# Fitting a minibinder to a DUF1684 protein

The starting design is a 76-residue minibinder that lays a β-sheet against its target, a DUF1684 domain-containing protein from Chloroflexota, possibly shown here as a single domain.

Target: MSHLTEFRSQKDKYFGQDHDSPLSHGQRERFNGLVYYDEASEFVFKVTPSLVDDDAEIDIPLSTGGTTSTHRWATISIELDGKQETLTVFREDKHGPLFLPFRDGTSGDETYAVGRYLEVHALEDGNLWLDFNYAYNPFCAYGDNWTCPIPPPENRIISPIRAGERLYPDPEH

Starting binder: MIKLKKKNKDLIKKFEKILEEYGLKDTSRRYVIVDEENGLTFFWFFSRKNGYFLVAIFDKEGNLLTVYIFGRGFPK

In silico complex, binder last:
């Protein structure tokens, strides 16, 4: 059993059973698991980042209007469908996670229209590890009670990334 | 609050340190602790104030394998 399979199983248990779940009580009662693409090794990347100056603060839009401040941390290049795509990795806190909000060719069709998120891992050798099999929905994909960062234009690519979480079929709007 | 198994108390201390590194003070929030037949232990935590869920995954020897952010959004 891969770590991904176990992770997905445990996430389903948390979403369906825990009262701190982003799903409402009614959604939890009807819960049949989150929906995913099959694990795909072609959407796992080890890349050398192009680091950005510490002063590269930007505002990104929120789903409810307004903006939130974050920092561009690095840009990366990955190959999708024979094309090189450039994405920006963000960091809100000095010691916090590396955040990659993105919209791709599946958005609005197979996946949530606004986009999805990925946590990026820094390796000891200075490279980044991107595993889109761990791409996840904003909580806004599950219902209207959330405010979520909207992927900025620089992270809106045309190439499809058929990995990670798919559109949730039972949202509460 | 999920009732903690006694064998997981050392791992809880490690997880609480991770929460401090993420700035998640004043959170005695629930841990979902799962021992699987392959020995992985999962500690789940949601910060409503900071708007994300995280999980720490430990192997059967008690080594931290990884920390994931698995959900994000702020309550309206």
């Amino acid at each position: 059993m891969s770590h991904l399979t176990e992770f997905r199983s445990q996430k389903d248990k948390y979403f369906g059973q825990d009262h701190d779940s982003p799903l409402s009580h009614g959604q939890r009662e009807r819960f049949n698991g989150l929906v995913y693409y099959d694990e795909a090794s072609e959407f796992v990347f080890k890349v050398t980042p192009s680091l950005v100056d510490d002063d590269a603060e930007i505002d990104i839009p929120l789903s409810t209007g307004g903006t939130t401040s974050t920092h561009r941390w690095a840009t990366i290049s990955i190959e999708l469908d024979g094309k090189q795509e450039t994405l920006t990795v963000f960091r809100e806190d000095k010691h916090g996670p590396l955040f990659l909000p993105f919209r791709d060719g599946t958005s609005g069709d197979e996946t949530y229209a606004v986009g999805r998120y990925l946590e990026v891992h820094a390796l000891e050798d200075g490279n980044l590890w991107l595993d889109f099999n761990y791409a996840y929905n904003p909580f806004c994909a599950y219902g209207d009670n959330w405010t979520c960062p909207i992927p900025p234009p620089e992270n809106r690519i045309i190439s499809p990334i058929r990995a990670g979480e798919r559109l949730y079929p039972d949202p509460e709007h | 609050m999920i009732k903690l198994k006694k064998k997981n108390k050392d791992l809880i201390k490690k997880f609480e340190k991770i929460l401090e590194e993420y700035g998640l003070k004043d959170t005695s929030r629930r841990y979902v602790i799962v021992d699987e037949e392959n020995g992985l232990t999962f500690f789940w935590f949601f910060s409503r104030k900071n708007g994300y869920f995280l999980v720490a995954i430990f192997d059967k020897e008690g080594n931290l394998l990884t920390v994931y952010i698995f959900g994000r959004g702020f309550p309206k």

The binder's sheet covers a target helix bearing F7, Q10 and Y14. Its C-terminal loop runs past target F139 and on to W146. Every structure and binding outcome here is computed by a model, not measured.

Each variant makes substitutions in the baseline, the best binder so far.

## The tail and the face of the sheet

What do R48I and K76W do together? Binder R48 has no steady partner, while K76 lies against target T64 and D144 to W146, hydrogen-bonding to the backbone of D144 and N145.

Result: The variant is a far poorer predicted binder, and the starting design remains the baseline. No reliable pose emerges, so contacts cannot explain the loss or assign it to either substitution.

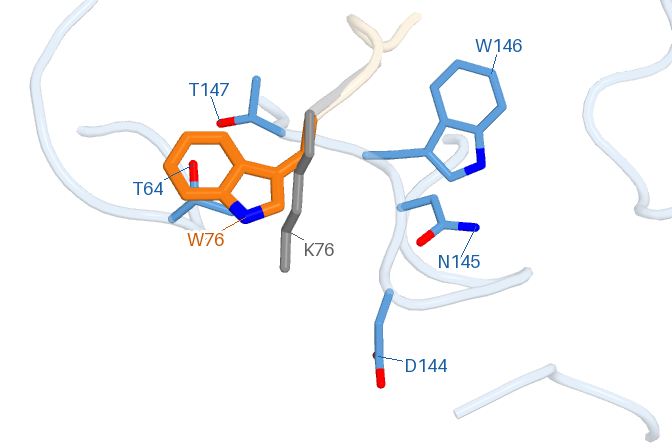
K76W beside target T64 and D144 to T147, with the old side chain gray, the new one orange and target residues blue. Each close-up shows one of several predicted models, with close polar atoms joined by dashes; a bond that most other predictions lack is treated as absent in the text.

How does F53I fare? Binder F53, on the third strand, touches target Y14, D20 and F139.

Result: This is a far better predicted binder and becomes the baseline. I53 keeps Y14 and F139 but leaves D20. A smaller, branched hydrocarbon probably fits between the two rings without crowding the charged aspartate.

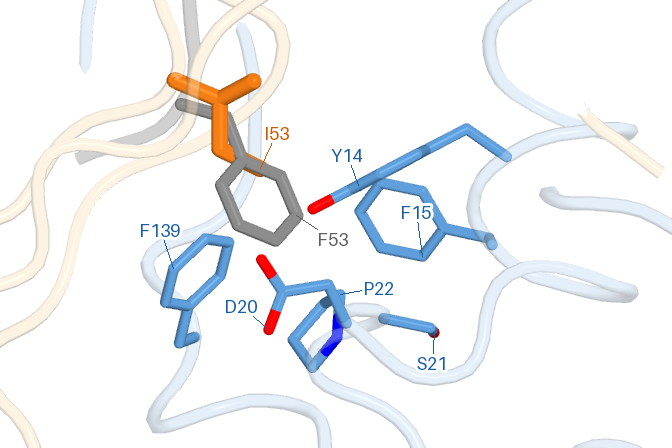
F53I among target Y14, F15, D20, P22 and F139.

What about E21Q, F46H and G71V? Binder E21 grazes target H95, F46 rests against target F139 and W146, and G71 only brushes target Y136 and F139.

Result: Predicted binding is far poorer, so the baseline stays. H46 trades its aromatic partners for a hydrogen bond to target Y14 and contact with D20. V71 reaches target F99, Y117 and Y136, while Q21 changes little. Lost aromatic packing or added bulk at 71 could be responsible.

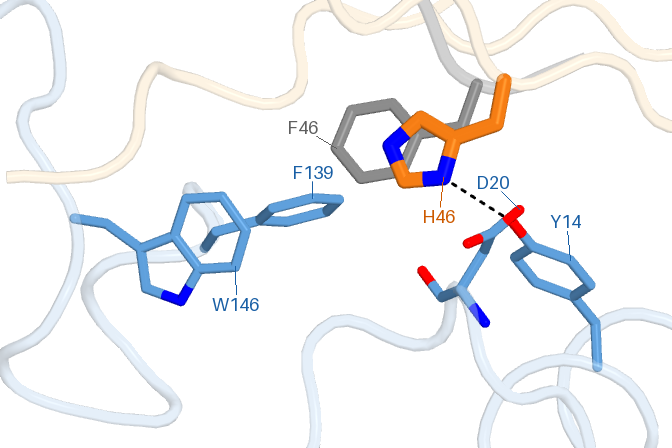
F46H with target Y14, D20, F139 and W146.

What happens with R30K, D35S and W44F? Binder R30 makes only glancing contact with target D20, D35 has no regular partner, and W44 leans on target Y14.

Result: The trio makes a better predicted binder, and all three are carried forward. S35 hydrogen-bonds to target Q10, F44 just skims Q10, and K30 has no lasting contact. A small hydroxyl and a trimmer ring may let the sheet settle against the helix, though neither is tested alone.

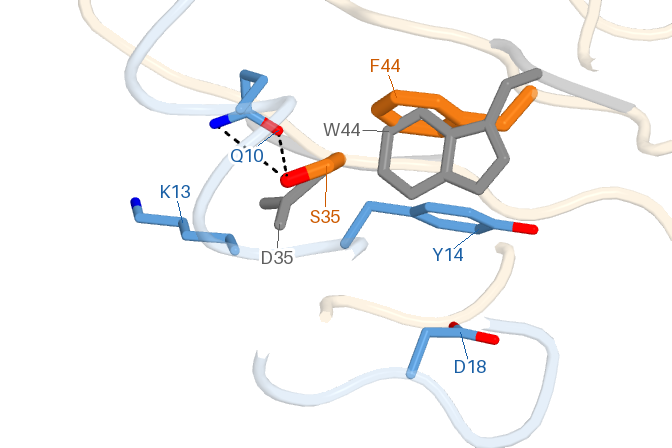
W44F and D35S near target Q10, K13, Y14 and D18.

## The loop and the sheet's outer strands

What does G73M do? Binder G73 sits in the C-terminal loop, lightly touching target F139, W146, T147 and C148.

Result: A far poorer predicted binder emerges, and the glycine stays. M73 presses against F139 and W146, while binder F46 loses both. The new side chain appears to displace an existing contact, and the loop may also need glycine's backbone freedom.

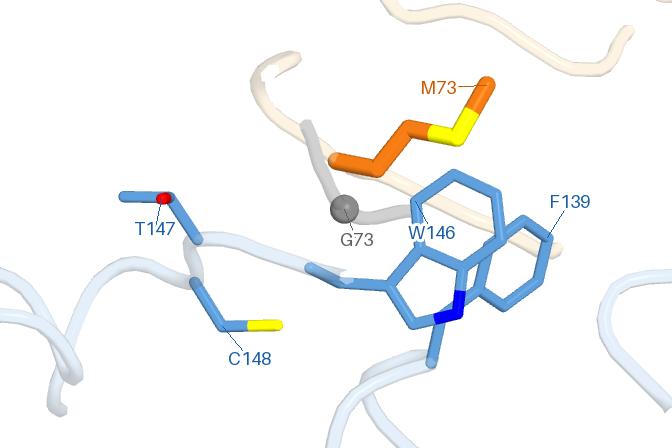
G73M beside target F139, W146, T147 and C148.

How does E37M compare? Binder E37 touches target E6, hydrogen-bonds to S9 and Q10, and forms a salt bridge with K13.

Result: Predicted binding is about the same, and the baseline keeps E37. Methionine lies along target E6, S9 and Q10 without the polar bonds. Its packing may compensate, since exposed polar bonds compete with water and often add little.

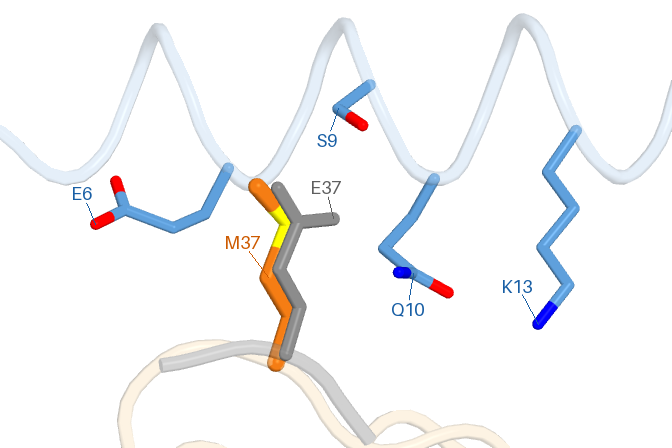
E37M along target E6, S9, Q10 and K13.

What comes of I33V with Y68H? Binder I33 contacts target Y14, and Y68 sits against target F7, H121 and Y134.

Result: The pair gives a better predicted binder and joins the baseline. V33 keeps Y14, while H68 keeps F7 and Y134 but leaves H121. Binder S35 gains a hydrogen bond to target K13, and binder F44 now meets target Y14. Smaller side chains may seat the sheet more comfortably, but the credit cannot be divided.

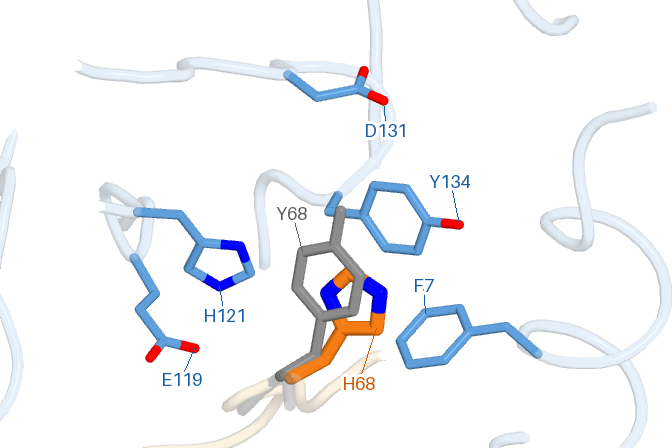
Y68H with target F7, E119, H121, D131 and Y134.

What do S35D and I69L do? Binder S35 hydrogen-bonds to target Q10 and K13. Binder I69 touches target P97, E119 and Y136, with a backbone hydrogen bond to E119.

Result: This variant is a far poorer predicted binder and is set aside. D35 loses the serine's bonds, and L69 holds P97 and E119 but loses Y136. Either could matter. Leucine also lacks the β-branching that suits isoleucine to a strand.

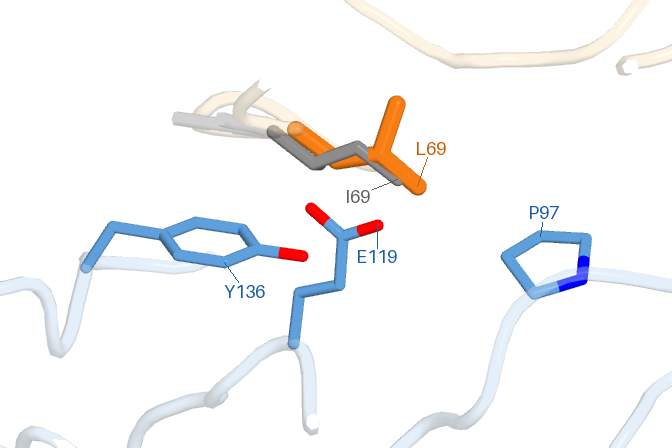
I69L beside target P97, E119 and Y136.

## Along the target helix

How do F44W, H68E and F70L fare? Binder F44 meets target Q10 and Y14, and H68 meets target F7 and Y134. Binder F70 nestles among target F7, K11, Y14 and F15, with a backbone hydrogen bond to K11.

Result: The combination is a poorer predicted binder, leaving the baseline unchanged. W44 loses Y14 and L70 loses F7, while E68 adds a hydrogen bond to target H121. Binder I69 also loses its hold on target P97 and its bond to E119, suggesting that the fourth strand sits less well.

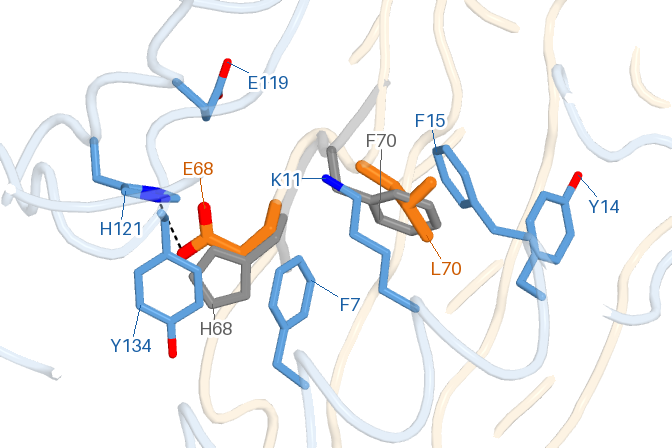
F70L and H68E with target F7, K11, Y14, F15, E119, H121 and Y134.

What if F70L is paired with K3I? Binder K3 has no consistent target contact, and F70 occupies the helix patch just described.

Result: The variant is neither a better nor a poorer predicted binder, and it is not adopted. I3 stays unengaged, and L70 keeps all the phenylalanine's partners. Leucine seems adequate here, which points to F44W, H68E or the combination as the cause of the previous loss.

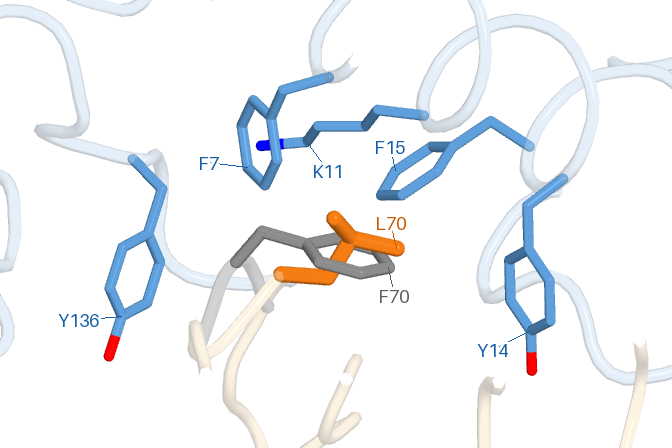
F70L among target F7, K11, Y14, F15 and Y136.

What does L40K change? Binder L40 lies against target H3 and E6.

Result: Predicted binding holds level, so L40 remains. K40 hydrogen-bonds to H3 and forms a salt bridge with E6, but binder E37 and L65 lose their contacts with E6 and H3, respectively. The gains and losses may cancel.

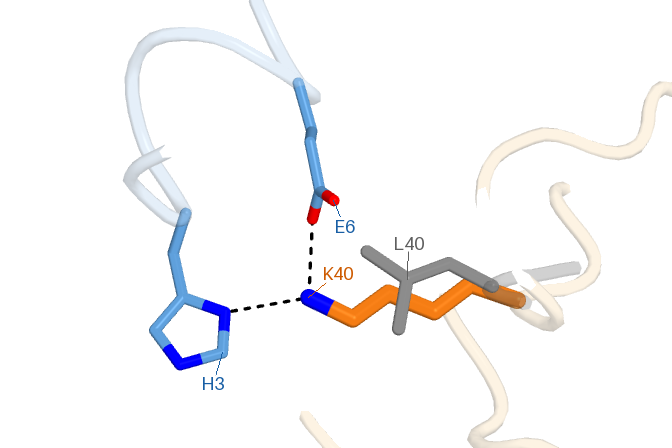
L40K beside target H3 and E6.

## The aromatic patch and the binder's periphery

What happens with Y22L, E37H and R72D? Binder Y22 touches target P97 and hydrogen-bonds to E119, and E37 bonds to target S9 and Q10. Binder R72 lies across target F99, Y117 and Y136, hydrogen-bonding to Y136 and, backbone to backbone, to F139.

Result: Together they make a far poorer predicted binder, and none is kept. L22 loses both partners, H37 bonds to target E6 instead, and D72 loses the F139 bond and the packing against Y136. Arginine's long, cationic side chain plausibly suits these rings better than aspartate, though the other substitutions may contribute.

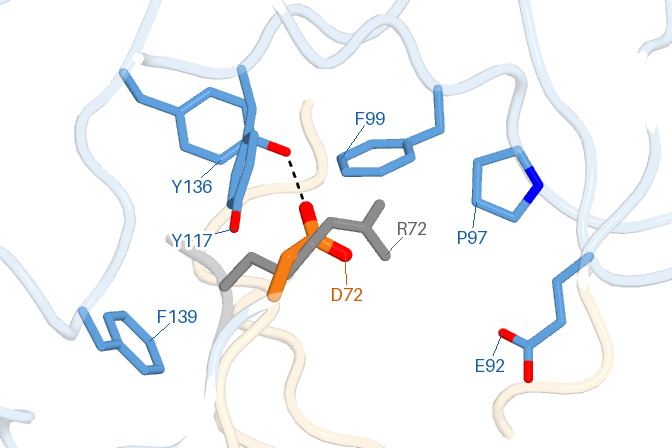
R72D with target E92, P97, F99, Y117, Y136 and F139.

What about E37L with G73S? Binder E37 runs along target E6, S9 and Q10, while G73 skirts target F139 and W146 to C148.

Result: Predicted binding is far poorer, and the baseline stands. L37 touches target M1 and E6 without the glutamate's hydrogen bonds. S73 bonds to the backbone of F139 and contacts W146, which binder F46 again loses. That echo of G73M suggests even serine is intrusive, although E37L may share the blame.

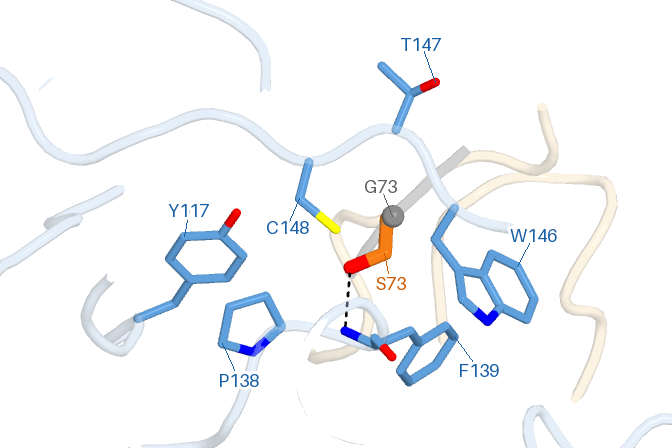
G73S near target Y117, P138, F139 and W146 to C148.

How do F44L, R72L and G73Q compare? Binder F44 contacts target Q10 and Y14, R72 spans target F99, Y117 and Y136, and G73 passes close to target F139.

Result: The variant is a far poorer predicted binder and is dropped. L44 keeps only Y14. L72 touches target F99 and P149 but gives up Y117, Y136 and the F139 bond, while Q73 bonds to the F139 backbone. The loop probably shifts out of its earlier fit, though no single substitution is isolated.

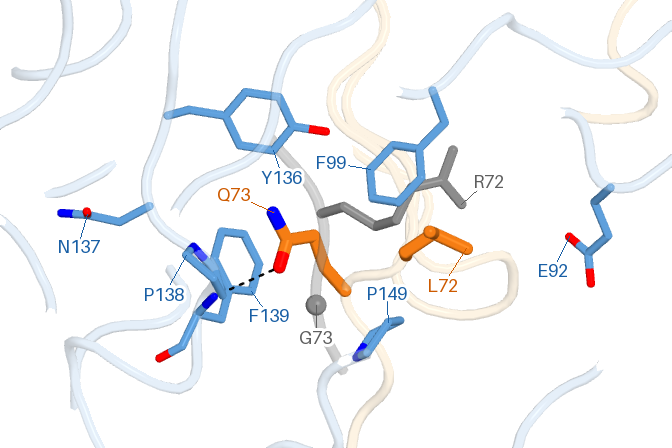
R72L and G73Q near target F99, Y136, F139 and P149, with the old binder overlaid on the new pose.

What does M1G do? The binder's N-terminal methionine has no stable contact with the target.

Result: It is an essentially equivalent predicted binder, so the baseline is retained. G1 merely brushes target D18, consistent with a position on the fringe of the interface.

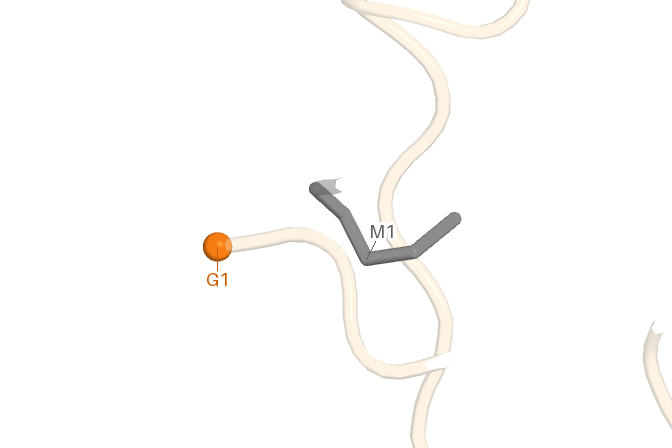
M1G, with the old binder overlaid on the new pose and no target residue close enough to draw.

## What this target wants

The best design carries R30K, I33V, D35S, W44F, F53I and Y68H. It is a far better predicted binder than the start, with a confidently modelled interface.

Final binder: MIKLKKKNKDLIKKFEKILEEYGLKDTSRKYVVVSEENGLTFFFFFSRKNGYILVAIFDKEGNLLTVHIFGRGFPK

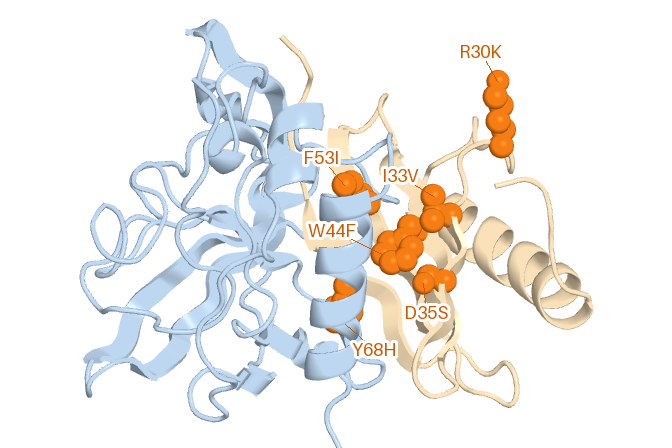
The final complex, with the target pale blue, the binder pale orange and side chains that differ from the start as orange spheres.

The predictions favor compact hydrophobic side chains against target Y14 and F139, most clearly binder I53. Binder V33 and F44 by the helix, S35 bonding to target Q10 and K13, and H68 against target F7 and Y134 are also favored, though only as members of groups.

On the binder's fourth strand, the models support I69 against target Y136 and a sizeable hydrophobe at 70, either phenylalanine or leucine. They also support keeping binder Y22 by target P97, F46 on target F139 and W146, R72 across the aromatic patch, and K76 at target D144 to W146, although these are only ever changed alongside other positions.

Binder position 40 tolerates lysine and 37 tolerates methionine, with no predicted gain. The clearest thing to avoid is a side chain at binder position 73: every variant that replaces this glycine is a far poorer predicted binder, even when the new residue makes contacts of its own.